# Mutating a minibinder against a helix-turn-helix transcriptional regulator

The target is a helix-turn-helix transcriptional regulator from Staphylococcaceae, or possibly one domain of it.

Target sequence: MTELTLKEWRSRRNLTQPELAKRVGISPSTYNIWENNPEIIKPKDAFKIAKALMVSIDEIIFLKEESYFKYVLVEDKEKVAT

Starting binder sequence: SKKSLEEIASLLSEKIDKMIKLGYNLKKLKRLINKNSNDENAFFRDYLALRRAVRKIKAEAEASSDKDEELFETIEELEEIFEDFEDYPN

Predicted structure:
Amino acid sequence: MTELTLKEWRSRRNLTQPELAKRVGISPSTYNIWENNPEIIKPKDAFKIAKALMVSIDEIIFLKEESYFKYVLVEDKEKVAT
Amino acid sequence: SKKSLEEIASLLSEKIDKMIKLGYNLKKLKRLINKNSNDENAFFRDYLALRRAVRKIKAEAEASSDKDEELFETIEELEEIFEDFEDYPN
Repeated sequence: MTELTLKEWRSRRNLTQPELAKRVGISPSTYNIWENNPEIIKPKDAFKIAKALMVSIDEIIFLKEESYFKYVLVEDKEKVAT
Repeated sequence: SKKSLEEIASLLSEKIDKMIKLGYNLKKLKRLINKNSNDENAFFRDYLALRRAVRKIKAEAEASSDKDEELFETIEELEEIFEDFEDYPN
């Protein structure tokens, strides 16, 4: 599965920040803040951005590396191992 | 009517419990989702982490020669909740 940052998805779509902001319905300055601080984006807006980029929200990297490690799964059961 | 974050957290917790019974280490994530059910921004991060975990588990299970029907049923139930949440802003 392809997983890219907001900047990478926007670049792949050949969109400027103002162009993507317009699709989302926000100001370019707001979008710039969000692209640089994706952890502050609220659910409504995250789904709007994903829709505007024509990708699933799961394909966008919103979590910083350190936050990701909190959720790393460790398999403990034999059933899963087989 | 519109579901609260607490209601969504409760629905997710029920399915996470099934995943835990199947041997997946999701107890910490379940705890975080319930703890943060009154904080939209924190809940959303836990929710995204859950979606990533389920997607990884699904991909690994699909690649396995030994298919677990109960696992895939639980994943489908979670995916239905995820779809409902995507409509949440409305």

All structures and effects on binding here are computed predictions, not measurements.

1. Q: The first mutant has aspartate in place of Asn41 and alanine in place of Asp46, both in binder helix 3. Neither old residue has reliable contacts, since the starting binder has no settled position on the target. Is predicted binding tighter, looser or the same? A: About the same. Moving a negative charge along the helix leaves the placement uncertain, and the start remains the parent sequence, on which the next mutant is built.

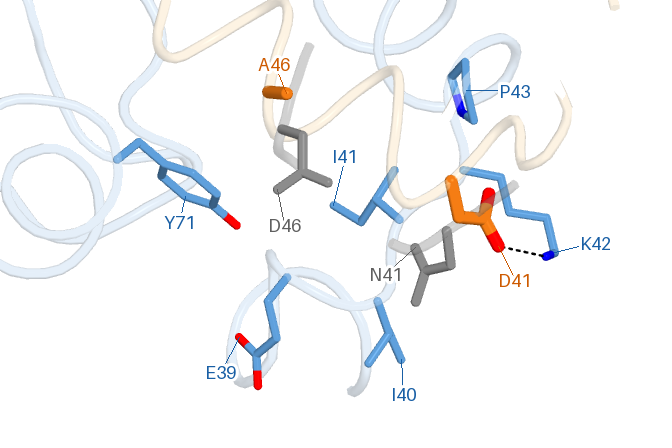
Aspartate in place of Asn41 and alanine in place of Asp46, with old side chains gray, new ones orange, and target residues including Lys42 and Pro43 blue. In every panel, a dashed line is a polar contact in that particular model; the text goes by what most predictions agree on, which may be fewer bonds.

2. Q: Binder Gly23 lies in a loop and has no established partner. What is the expected effect of lysine in its place? A: Essentially no effect on binding is expected. The long, positive side chain brings no clear docking arrangement and is not kept.

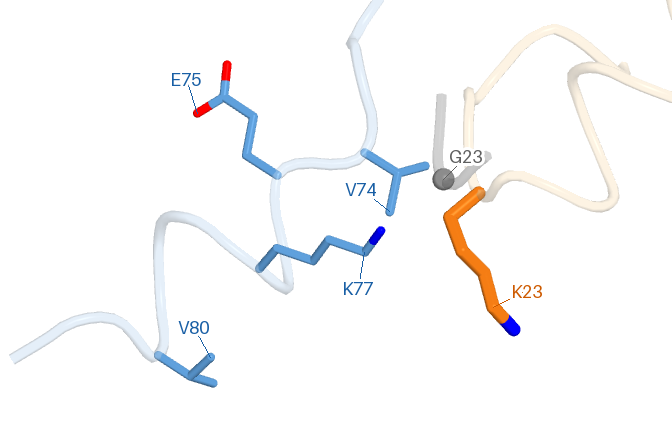
Lysine in place of Gly23, with target Val74, Glu75, Lys77 and Val80.

3. Q: Weaker or stronger: the binder with tyrosine in place of loop residue Leu26 and aspartate in place of Glu86 in helix 4, where contacts are likewise undefined? A: Neither, by prediction. With an added aromatic ring and a shorter acid, the binder still cannot be placed reliably. The parent sequence stays.

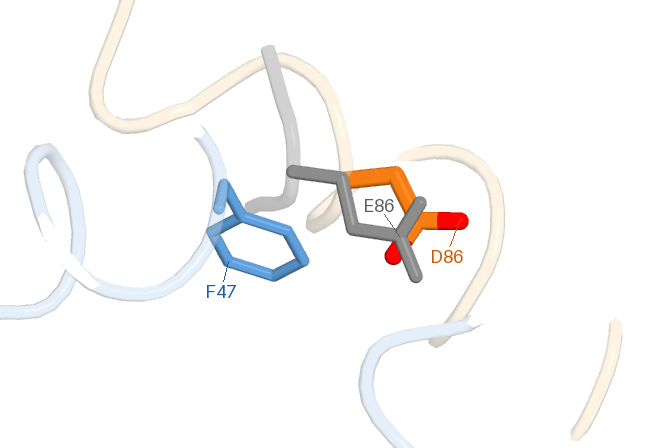
Aspartate in place of Glu86, with target Phe47.

4. Q: Binder Pro89, at the end of helix 4, has no assignable contacts. Does valine in its place give tighter, looser or the same binding? A: Far tighter, as modelled. The binder now docks in a defined way, with Val89 against target Pro43, Lys44 and Phe47. Valine probably suits this largely nonpolar patch, and its backbone NH, which proline lacks, may steady the helix end. This mutant becomes the parent sequence.

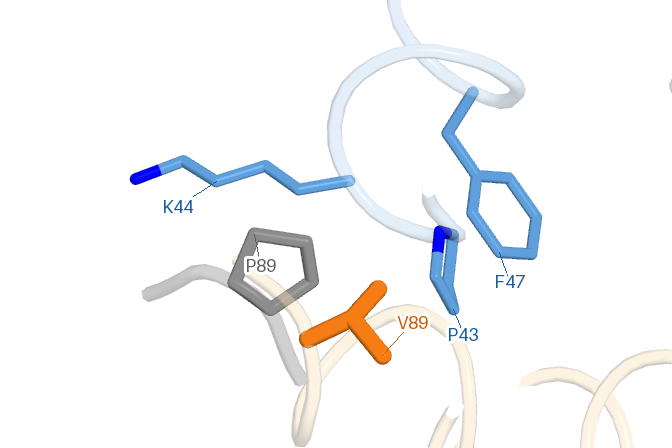
Valine in place of Pro89, with target Pro43, Lys44 and Phe47.

5. Q: In binder helix 3, Ala49 touches target Tyr68 and Tyr71, while Glu60 has no lasting contact; in helix 4, Glu86 touches target Phe47. What is expected of methionine in place of Ala49, proline in place of Glu60 and aspartate in place of Glu86? A: They are expected to diminish binding greatly and are dropped. Met49 meets target Tyr68 and Val72, and Asp86 stays on target Phe47, but binder Leu29, Tyr47 and Arg51 lose their packing against target Tyr71, Phe47 and Ile57, respectively. Proline may distort the helix, or methionine may crowd the interface.

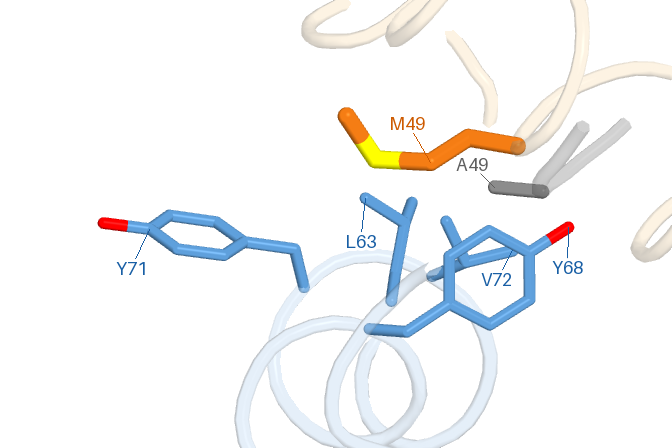
Methionine in place of Ala49, with target Leu63, Tyr68, Tyr71 and Val72.

6. Q: Binder helix 3 receives methionine in place of Glu40, phenylalanine in place of Arg51 and tryptophan in place of Glu60. Glu40 touches target Pro43, and Glu60 has no regular partner. Arg51 hydrogen-bonds to target Ser56, lies against Ile57 and Asp58, and forms a salt bridge with the latter. Weaker or stronger? A: Far weaker, by prediction, so the parent sequence stays. The binder no longer has a dependable placement. Phenylalanine cannot supply arginine's polar bonds, a plausible cause, though the other mutations may contribute.

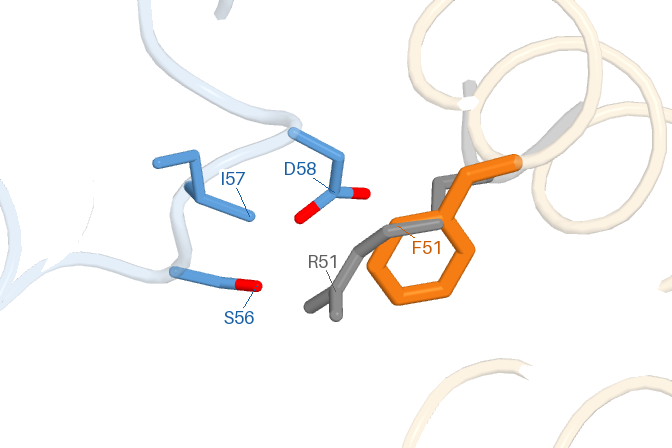
Phenylalanine in place of Arg51, with target Ser56, Ile57 and Asp58.

7. Q: Binder Lys28 in helix 2 touches target Tyr71, and binder Lys56 in helix 3 touches target Met1. With glutamate in place of Lys28 and phenylalanine in place of Lys56, is binding tighter, looser or the same? A: It is predicted to be tighter, and both mutations are kept. Glu28 still meets target Tyr71, Phe56 has no persistent contact, and binder Phe44 and Leu48 leave target Ile57. These contacts do not explain the gain.

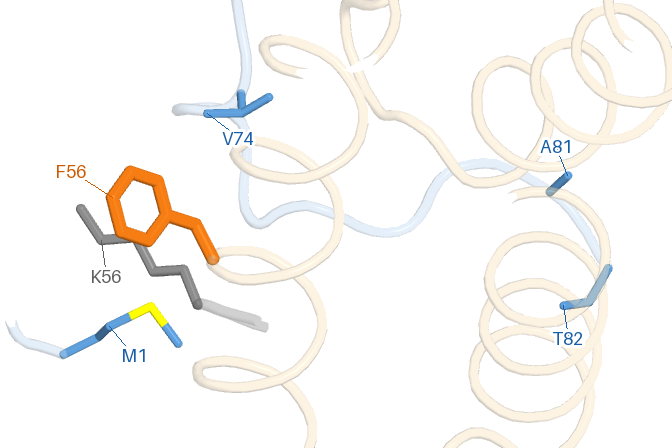
Phenylalanine in place of Lys56, with target Met1, Val74, Ala81 and Thr82.

8. Q: Binder Phe44, in helix 3, rests against target Pro43 and Ala46. What is the expected effect of alanine in its place? A: It is expected to diminish binding sharply and is discarded. This mutation alone makes the docking uncertain, which suggests that the ring is a hydrophobic anchor, covering a surface that a methyl group cannot reach.

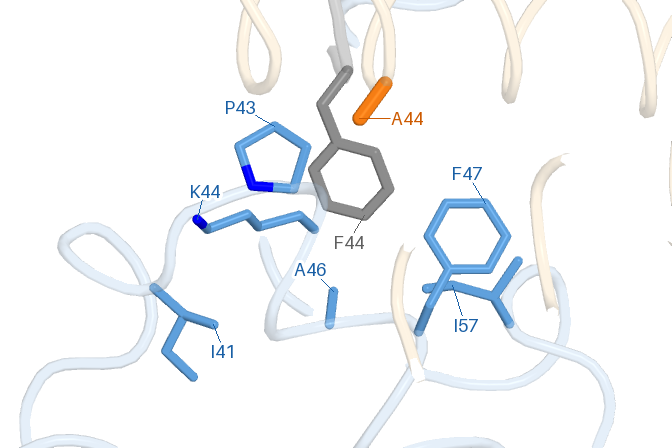
Alanine in place of Phe44, with target Pro43, Ala46, Phe47 and Ile57.

9. Q: The binder takes serine in place of Lys27 in helix 2, proline in place of Arg45 in helix 3 and lysine in place of Glu73 in helix 4. Of the old residues, only Arg45 consistently touches the target, at Leu63. Weaker or stronger? A: Stronger, as modelled, and all three join the parent sequence. Pro45 keeps that contact, while binder Phe44 and Leu48 return to target Ile57. Proline often disrupts helices, but fairly early in this one it may adjust the packing favorably. No single mutation can be credited.

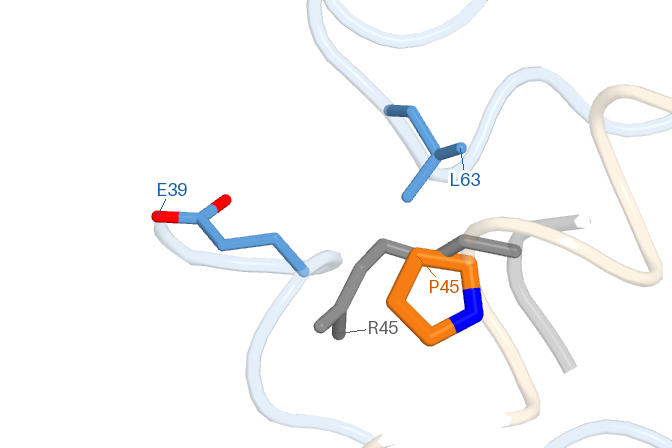
Proline in place of Arg45, with target Glu39 and Leu63.

10. Q: Binder loop residue Asn25 grazes target Val72 and Leu73. Arg52, in binder helix 3, forms salt bridges with target Glu3 and Glu65 and leans on Tyr68. What is the verdict on glutamate in place of Asn25 and serine in place of Arg52: tighter, looser or the same? A: Predicted binding is far looser, and neither is kept. Glu25 meets target Val72, Ser52 holds no contact, the binder shifts, and its Pro45 leaves target Leu63. Serine's lack of charge and reach is a likely cause, although it is not tested alone.

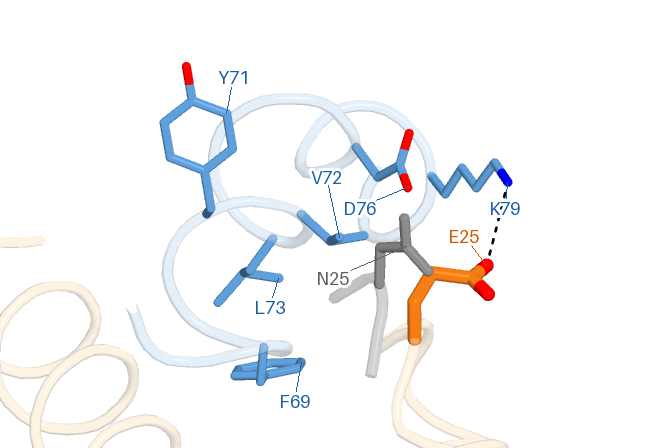
Glutamate in place of Asn25, with target Tyr71, Val72 and Leu73.

11. Q: Binder Asn25 and Arg52 start with those same contacts, and Val89 sits on target Pro43, Lys44 and Phe47. What is expected of phenylalanine in place of Asn25, histidine in place of Arg52 and phenylalanine in place of Val89? A: Greatly diminished binding is expected, so the parent sequence stays. Phe25 touches target Val74, Phe89 keeps valine's partners, and His52 lies against target Tyr68 and Phe69 without salt bridges. Binder Phe44 gains target Lys42, while binder Leu48 loses target Ile57. Histidine, shorter and mostly neutral, probably serves the target's glutamates poorly, but either phenylalanine could also matter.

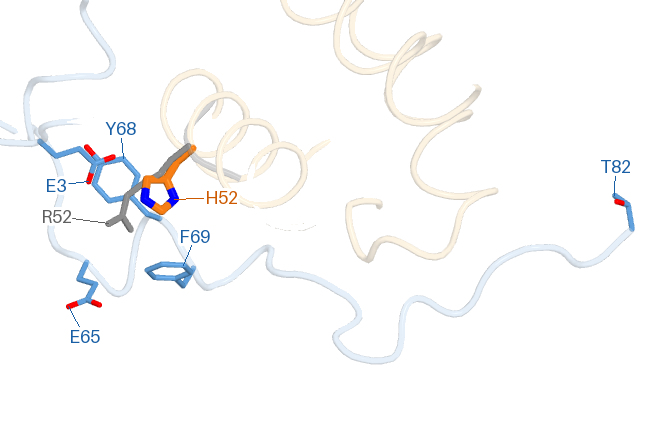
Histidine in place of Arg52, with target Glu3, Glu65, Tyr68 and Phe69.

12. Q: Binder loop residue Leu26 touches target Val72, whereas Leu32 in binder helix 2 and Glu60 in helix 3 have no lasting contacts. Weaker or stronger: the binder with arginine in place of Leu26, phenylalanine in place of Leu32 and histidine in place of Glu60? A: Far weaker, by prediction, and the mutant is dropped. Arg26 only brushes target Glu78, and the other two remain unengaged. The binder moves: its Arg51 settles against target Ile57 and Asp58 and its Phe56 against Met1, but its Leu48 leaves target Leu63 and its Arg52 loses the bridge to Glu65. Lost nonpolar contact at position 26, or extra bulk at 32, may be responsible.

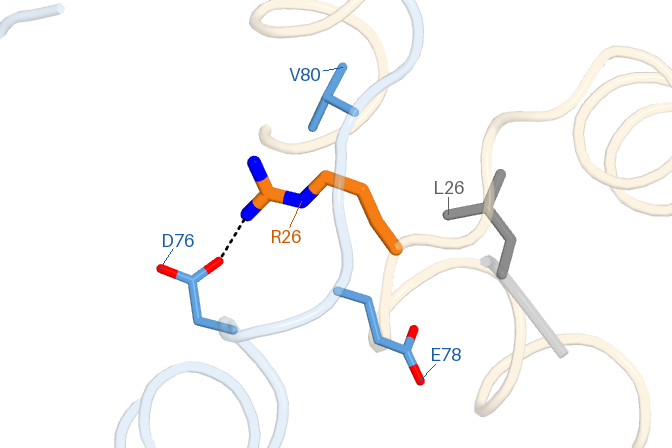
Arginine in place of Leu26, the old binder overlaid on the new pose, with target Asp76, Glu78 and Val80.

13. Q: Binder loop residue Gly23 skims target Glu78; in binder helix 3, Tyr47 rests on target Phe47 and Ile57 has no regular target partner. With arginine in place of Gly23, valine in place of Tyr47 and asparagine in place of Ile57, is binding tighter, looser or the same? A: Far looser, as computed, and none is kept. Arg23 forms a backbone-to-backbone hydrogen bond with target Val74, Asn57 bonds to the backbone of target Tyr71 and touches Val72, and Val47 loses contact. In the shifted binder, Phe44 reaches target Phe47 and Arg51 gains contacts with target Ser56 and Asp58, while Asn41, Leu48 and Arg52 lose target Lys42, Leu63 and Glu65, respectively. The new bonds may not offset removing an aromatic ring and making a possible core position polar.

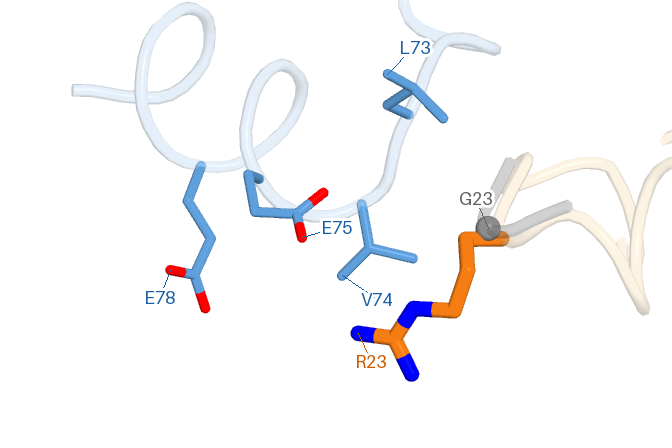
Arginine in place of Gly23, with target Leu73, Val74, Glu75 and Glu78.

14. Q: Asp46, in binder helix 3, makes no sustained contact with the target. What is the expected effect of glutamate in its place? A: No appreciable effect on binding is expected, and the parent sequence stays. Glu46 also finds no partner, so a longer side chain with the same charge probably changes little.

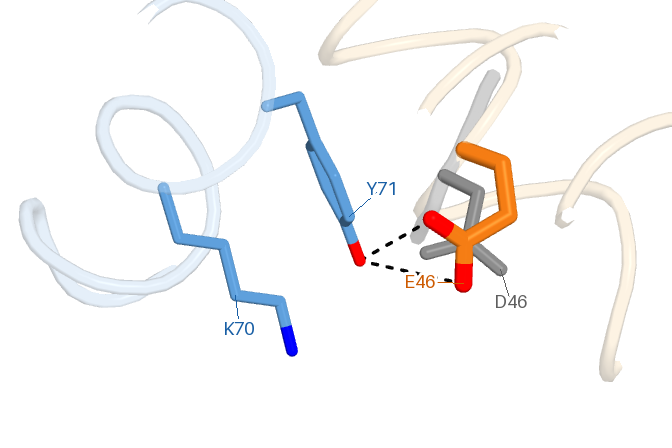
Glutamate in place of Asp46, with target Lys70 and Tyr71.

15. Q: Weaker or stronger: the binder with leucine in place of Val89, the helix 4 residue touching target Pro43, Lys44 and Phe47? A: Neither, by prediction, so valine stays. Leu89 holds target Pro43 and Phe47 but not Lys44. Binder Tyr24 reaches target Lys77, and binder Arg51 takes over from Phe44 and Leu48 against target Ile57. The patch appears to accept either branched hydrophobic side chain.

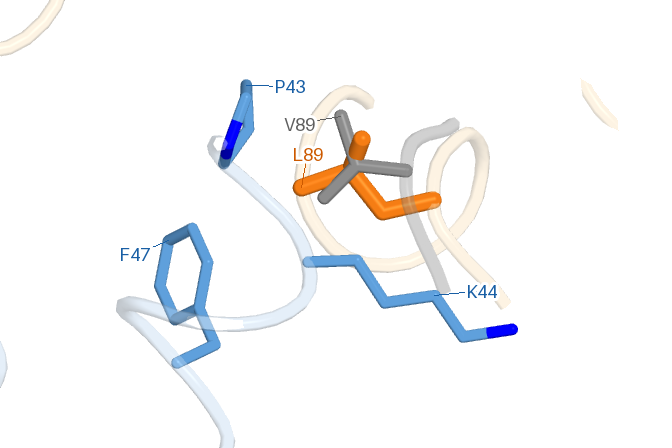
Leucine in place of Val89, with target Pro43, Lys44 and Phe47.

16. Q: Binder loop residue Asn25 lightly touches target Val72 and Leu73, and Arg51 in binder helix 3 forms a salt bridge with target Asp58. Do aspartate in place of Asn25 and methionine in place of Arg51 give tighter, looser or the same binding? A: Far looser binding is predicted, and both are dropped. Asp25 meets target Lys77 and Lys79, with a backbone hydrogen bond to the latter, while Met51 lies against target Ile57 and Asp58. The binder shifts, its Asn41 leaves target Lys42, and its Arg52 trades target Glu65 and Tyr68 for hydrogen bonds to the backbone of Asp58 and Ile60. Losing the charge at position 51 may drive this rearrangement, though the mutations are not tested separately.

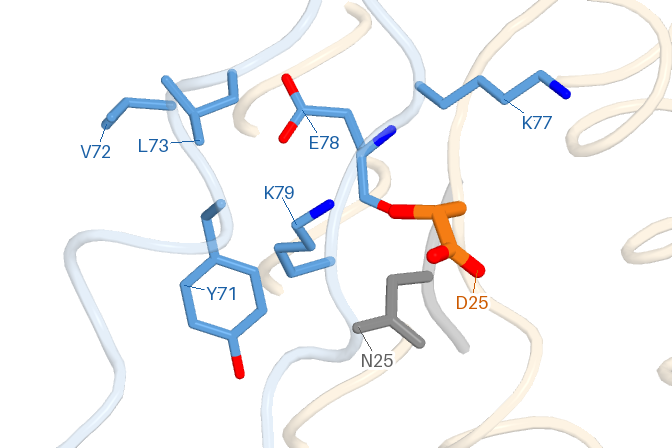
Aspartate in place of Asn25, with target Val72, Leu73, Lys77 and Lys79.

The best design overall is mutant 9, which has a confidently modelled interface and is predicted to bind far better than the start. It carries serine in place of Lys27, glutamate in place of Lys28, proline in place of Arg45, phenylalanine in place of Lys56, lysine in place of Glu73 and valine in place of Pro89.

Final binder sequence: SKKSLEEIASLLSEKIDKMIKLGYNLSELKRLINKNSNDENAFFPDYLALRRAVRFIKAEAEASSDKDEELFKTIEELEEIFEDFEDYVN

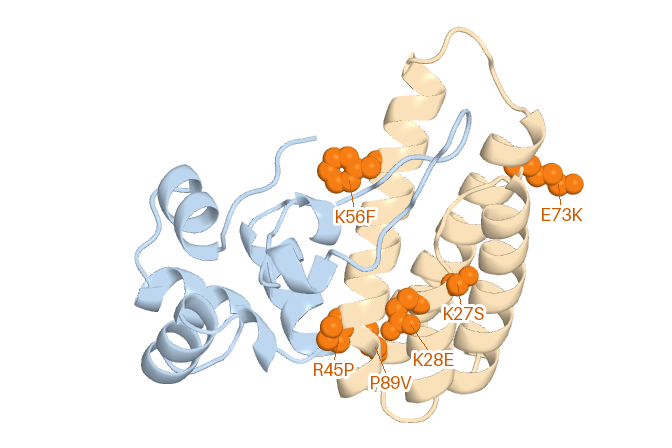
The whole final complex, with the target pale blue, the binder pale orange, and side chains that differ from the start as orange spheres.

Against this target, the predictions favor a hydrophobic face built from binder helices 3 and 4. Phe44 covers target Pro43, Ala46 and Ile57, and Leu48 meets target Ile57, Phe62 and Leu63. Binder Tyr47, Phe85, Glu86 and Val89 gather around target Phe47. Single mutations give the clearest guidance: keep the large ring at position 44, and use valine or leucine rather than proline at 89. Binder Leu26, Asn41 and Pro45 add packing against target Val72, Lys42 and Leu63, respectively.

The predictions also favor long, positive side chains facing the target's acids. Binder Arg51 pairs with target Asp58, Arg52 with target Glu3 and Glu65, and Arg55, which is never mutated, with target Glu3 and Asp58. They argue against replacing Arg51 or Arg52, shrinking Tyr47, or gaining loop contacts at the expense of the central helix contacts, although each of these cautions rests on mutants with several mutations at once.